Researcher: The target is the protein GrpE from an unclassified Erysipelothrix, a partner of the chaperone DnaK, and the binder is a two-helix minibinder of 66 residues. Which surface of the target does the binder cover?
Target sequence: MLEIETLKNDYLKTFADTENLKKRLQREHEQTRKYRIQSFALSVLPVIDNLERALSQDTSDEAFREGVKMIYDRLMASLLAEGVEPIEALNQPFDPNIHQAMMMEEVEGVEPNTVVMELQKGYMLKDRILRASLVKVSQ
Starting binder sequence: MSDADADERANRRDNRKIFAKILSSVEEAQDDFRESSRSDNEETRRFESLLSRLFKKVFSVFLRLL

Modeller: It covers a mostly helical face. The target's F40, V44, V47, L51, F64, V68, I71 and L75 give it a greasy core, and around them lie polar and charged residues: the target's R36, S43, N50, R53, D61 and E82. Binder helix 1 runs along the target from F64 to F40, with I18, F19, I22, V26, A29 and F33 facing it. Binder helix 2 brings F47, L50 and L51 to the target's F40, and K57 and V58 to its I71. Every structure and every statement about binding here is computed; nothing has been measured.

Researcher: The starting design is the first baseline. What happens with F33M and L54I together?

Modeller: This variant is predicted to bind far more weakly, so the baseline stays. In the baseline, binder F33 packs against the target's F40, while L54 only grazes the target's V47, I71 and L75. Neither new side chain is placed reliably. Losing an aromatic partner for F40 may contribute, but the two edits can't be separated.

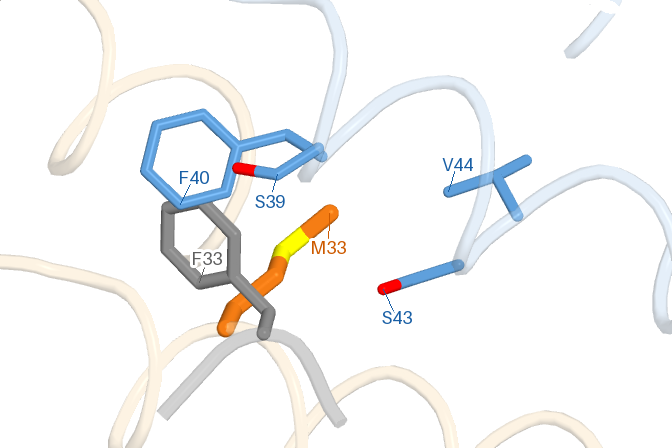
Close-up of F33M, with the old side chain in gray, the new one in orange and the target's S39, F40, S43 and V44 in blue. These views use one predicted model apiece and draw its polar contacts as dashes; the text counts only contacts that most of the models share.

Researcher: What about F47W, a larger aromatic on helix 2?

Modeller: The predicted effect is negative, and F47 is kept. F47 rests on the target's I37 and F40. W47 keeps both neighbours and also reaches the target's E82, while binder R46 is no longer close to the like-charged R36 of the target. On paper those contacts look no poorer, so they don't explain the result; tryptophan's extra bulk may simply suit this spot less well.

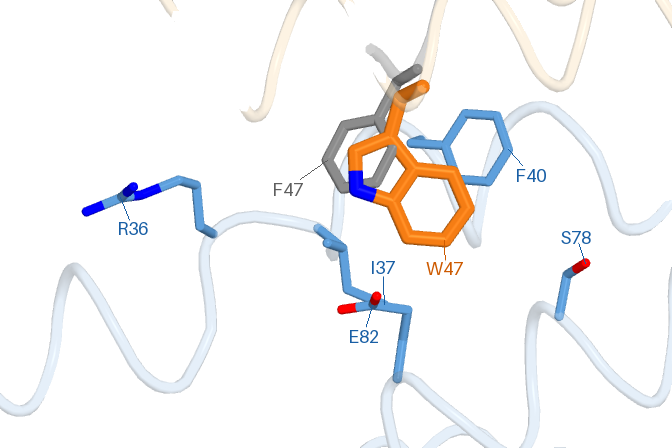
Close-up of F47W beside the target's R36, I37, F40 and E82.

Researcher: Next, F33M again, now with R46A.

Modeller: The modelled interface deteriorates badly, and neither edit is carried forward. R46 forms a salt bridge with the target's E82, although it also sits near the target's R36, a like charge. Alanine has no charge to offer E82, and M33 again has no dependable position near the target's F40. Either loss could matter, and this pair doesn't say which matters more.

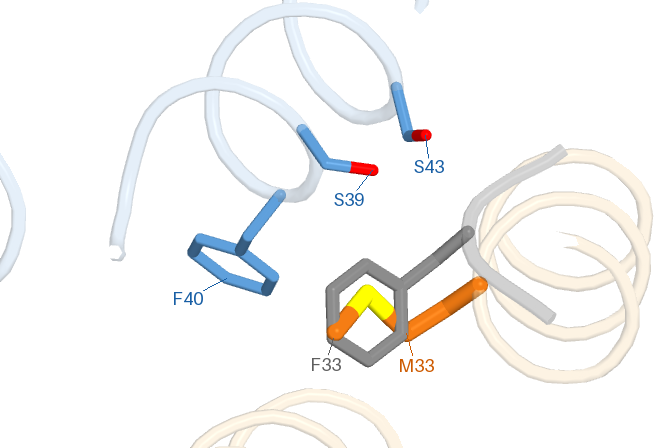
Close-up of F33M with the target's S39, F40 and S43.

Researcher: And S24R with V61I?

Modeller: This variant is predicted to bind better, and both edits join the baseline. V61 merely brushes the target's I71, whereas I61 packs against both I71 and G67 of the target. Position 24 has no lasting contact with the target before or after. The larger apolar side chain at 61 is the likelier source of the gain, though S24R was never tested apart from it.

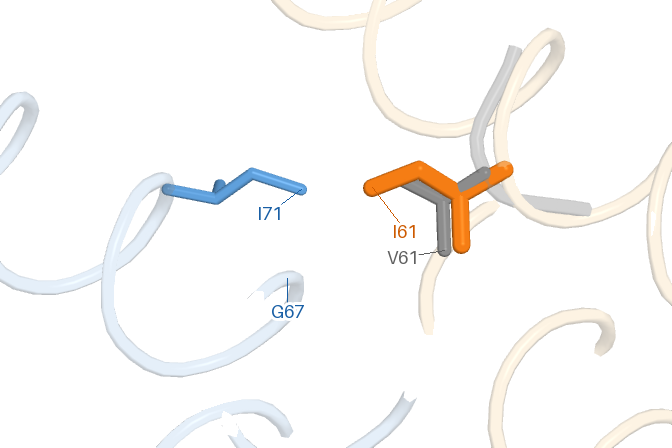
Close-up of V61I with the target's G67 and I71.

Researcher: On that new baseline, K21R keeps the positive charge. How does it do?

Modeller: It is predicted to bind worse, so K21 stays. Lysine packs on the target's N50 from helix 1. Arginine does the same but also comes close to the target's R53, and repulsion between the two positive charges probably costs something.

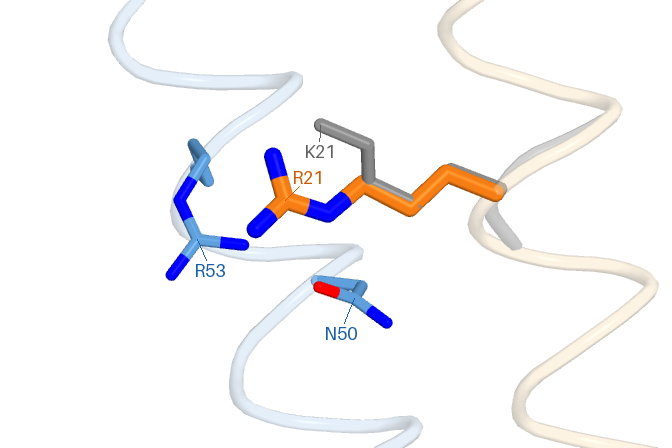
Close-up of K21R with the target's N50 and R53.

Researcher: What do F47D and K57S do together?

Modeller: They are predicted to weaken binding severely, and the baseline is unchanged. F47 gives up its packing on the target's I37 and F40, and K57 its packing on the target's I71; neither replacement settles into a reliable position. A charged aspartate is a poor substitute for an aromatic ring against apolar neighbours, but the share owed to K57S is unknown.

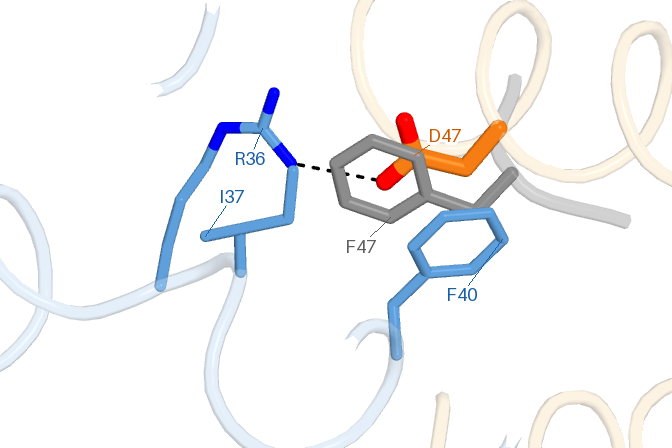
Close-up of F47D with the target's R36, I37 and F40.

Researcher: F33Y adds only a hydroxyl to the ring. Does the variant hold up?

Modeller: Not fully: the predicted effect is negative, and F33 remains. Y33 still packs on the target's F40, adds the target's S39, and keeps the hydrogen bond from its own backbone to the target's S43. Elsewhere, binder K21 loses its packing on the target's N50, and binder L50 its packing on F40. The added polar group may be unwelcome beside F40.

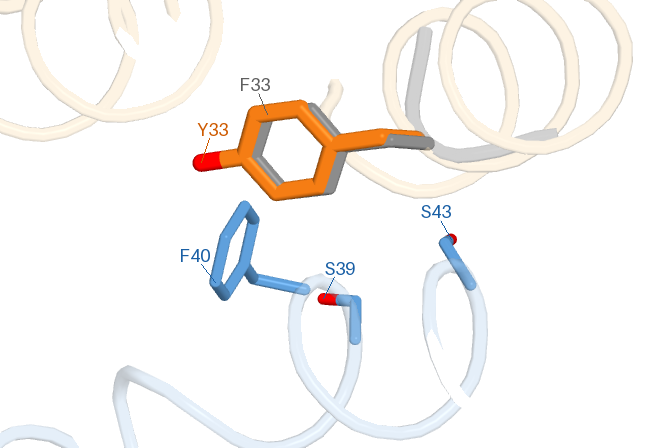
Close-up of F33Y with the target's S39, F40 and S43.

Researcher: Now R46V by itself.

Modeller: Predicted binding drops sharply, and R46 is retained. V46 has no steady contact with the target, so the salt bridge to the target's E82 is gone. Relief from the nearby like charge of the target's R36 doesn't make up for that, nor does a new hydrogen bond between binder S36 and the target's S39. Since this is a single edit, it points to the value of a positive charge opposite E82.

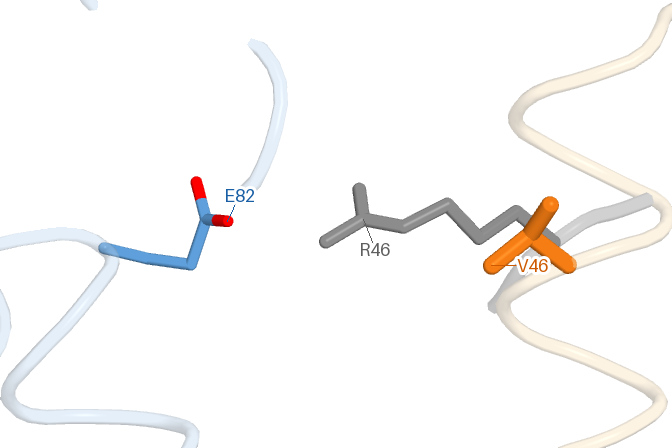
Close-up of R46V with the target's E82.

Researcher: Then K21P, which puts a proline in helix 1.

Modeller: The modelled interface improves, and P21 enters the baseline. Proline often disturbs helices, so this is not an obvious gain. The lysine side chain's packing on the target's N50 is replaced by a hydrogen bond from P21's backbone to that same residue. Binder S25 now also packs on the target's P46, and I61 on its F64. Removing a positive charge from the neighbourhood of the target's R53 may help, which would also fit the poorer showing of arginine here.

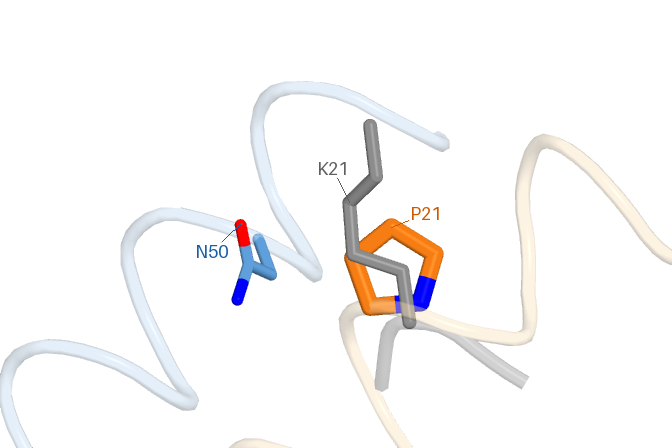
Close-up of K21P with the target's N50.

Researcher: D14R reverses a charge near the start of helix 1. What follows?

Modeller: It is predicted to bind more weakly, and D14 is kept. Aspartate has no steady contact with the target, and arginine only skims the target's T59. Binder N11 gains packing on the target's D61, while I61 loses its packing on F64. With a gain and a loss both in view, the contacts give no clear reason.

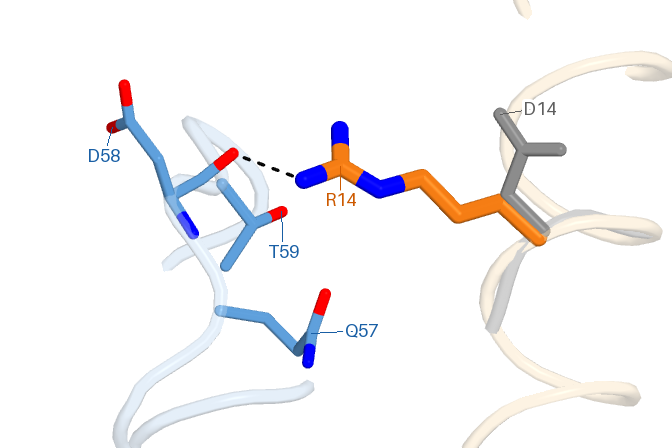
Close-up of D14R with the target's Q57, D58 and T59.

Researcher: What about N41D and L54I?

Modeller: Predicted binding is about the same, so the baseline is left as it was. In the loop between the helices, N41 lightly touches the target's R36, and D41 forms a salt bridge with it. On helix 2, I54 keeps only a light touch on the target's I71, losing V47 and L75, and binder I61 lets go of I71. A gain in charge pairing may be offsetting poorer apolar contact, but the pair can't prove it.

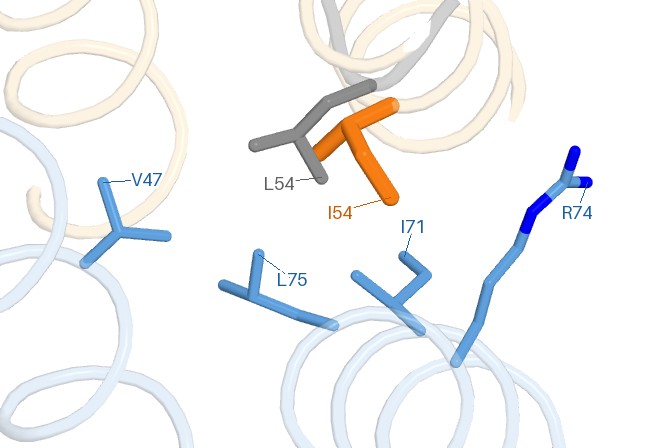
Close-up of L54I with the target's V47, I71, R74 and L75.

Researcher: N15L trades a polar side chain for a greasy one.

Modeller: That variant is predicted to bind more tightly, and L15 becomes part of the baseline. N15 makes a hydrogen bond to the target's D61 and packs on its F64. L15 gives up the hydrogen bond but packs on T59, D61 and F64 of the target. I61 loses its contact with F64, yet the balance is favourable, perhaps because leucine is a better apolar partner for that phenylalanine.

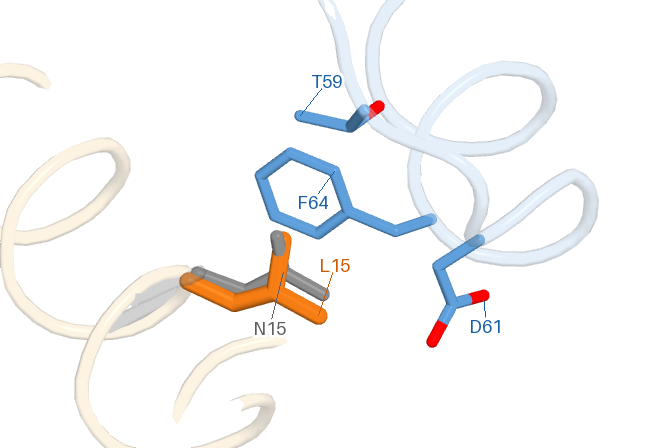
Close-up of N15L with the target's T59, D61 and F64.

Researcher: Now two conservative edits, I18V and E43Q.

Modeller: Together they are predicted to bind far worse, and neither is adopted. V18 keeps the target's A54 and Q57 but no longer reaches its F64. Q43 still packs on the target's R36, without the negative charge that suits an arginine; it also removes a like charge near the target's E82. Binder L54 loses the target's L75, while I61 regains F64. The smaller side chain at 18 and the lost charge at 43 are both plausible causes.

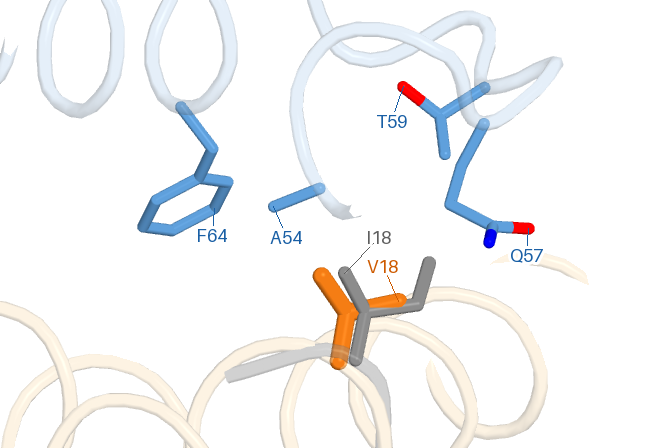
Close-up of I18V with the target's A54, Q57, T59 and F64.

Researcher: And D32R with L51F?

Modeller: The predicted effect is negative, and the baseline stands. D32 hydrogen-bonds to the target's S43; R32 uses its side chain to bond to the backbone of that serine. F51 keeps L51's packing on the target's F40 and adds V44. Away from the edits, L54 loses the target's L75 and I61 gains F64. The local contacts survive, so the cause is unclear, and so is which edit carries it.

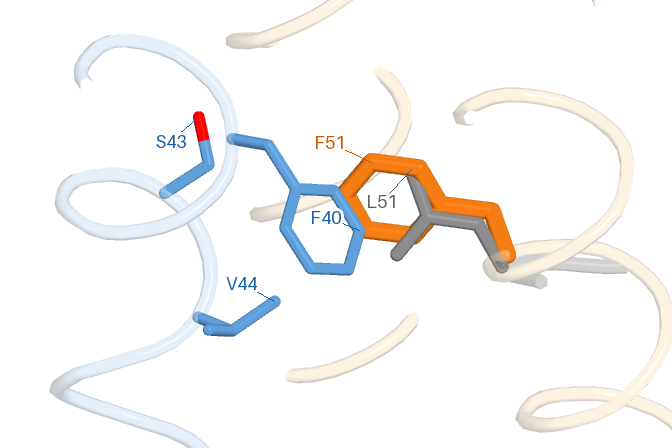
Close-up of L51F with the target's F40, S43 and V44.

Researcher: F33Y returns, this time with S37V in the loop.

Modeller: This variant is predicted to bind much more weakly, and both edits are dropped. Y33 again packs on the target's S39 and F40, with its backbone hydrogen-bonded to S43. Position 37 has no steady contact with the target either way, and L54 loses the target's L75. The tyrosine was already unfavourable alone on an earlier baseline; whether S37V deepens the loss can't be settled.

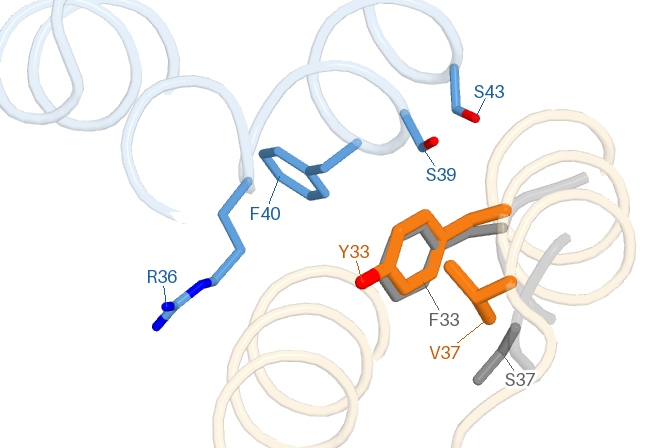
Close-up of F33Y and S37V with the target's R36, S39, F40 and S43.

Researcher: A29G removes a single methyl group. Does that matter?

Modeller: Yes, the modelled interface deteriorates markedly, and A29 stays. Alanine packs on the target's S43 and V44 from the middle of helix 1, while glycine has no trustworthy placement there. Glycine offers no side chain to pack and makes a helix more flexible, which probably explains the loss.

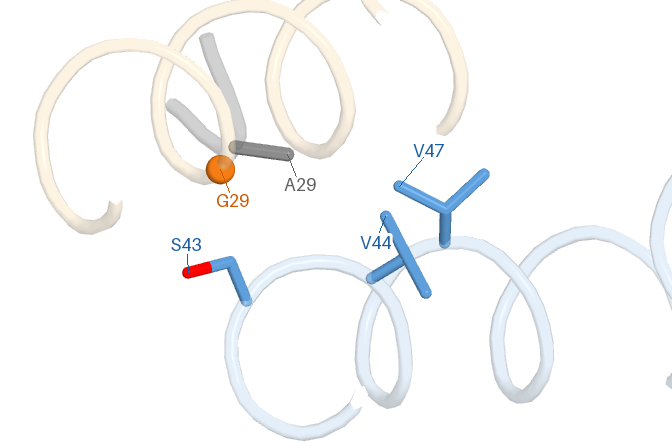
Close-up of A29G with the target's S43, V44 and V47.

Researcher: Finally, L51F alone.

Modeller: It is predicted to bind worse, so L51 is kept. F51 holds the target's F40 and adds V44, just as it does alongside D32R. The added contact doesn't account for the loss; a ring may be too bulky here. This variant shows that L51F is unfavourable without any help from D32R.

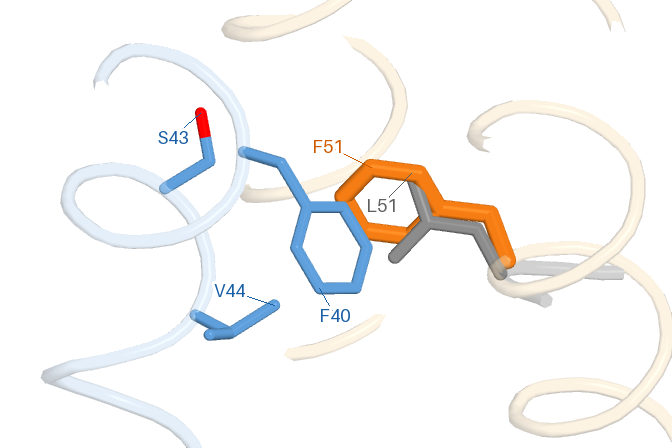
Close-up of L51F alone with the target's F40, S43 and V44.

Researcher: Which design is best overall, then?

Modeller: The baseline carrying N15L, K21P, S24R and V61I, which is predicted to bind far better than the starting design.
Final binder sequence: MSDADADERANRRDLRKIFAPILRSVEEAQDDFRESSRSDNEETRRFESLLSRLFKKVFSIFLRLL

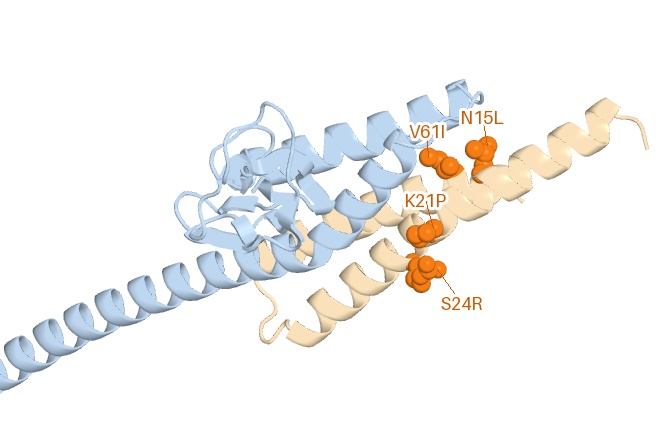
The whole final complex, with the target in pale blue, the binder in pale orange and the side chains that differ from the start as orange spheres.

Researcher: What does this target want from a binder?

Modeller: The predictions favor apolar side chains of the right size along both helices. Near the target's F64, they favor leucine over asparagine at 15, and isoleucine at 18, though valine there was tried only with E43Q. Around the target's F40, they favor phenylalanine at 33 and 47 and leucine at 51. Tyrosine at 33, tryptophan at 47 and phenylalanine at 51 each do worse alone, so extra contacts are no guarantee of a gain. A29 should keep its small methyl group against the target's S43 and V44. Isoleucine at 61 suits the target's G67 and I71, with the doubt that S24R came with it.

Charge needs placing with equal care. Arginine at 46 is favored opposite the target's E82, and valine there is costly. At 21, near the target's R53, arginine is disfavored and proline does best. Glutamate at 43 suits the target's R36, but its value was never isolated. What to avoid is a lost salt bridge at 46, a glycine at 29, or added bulk or polarity around the target's F40.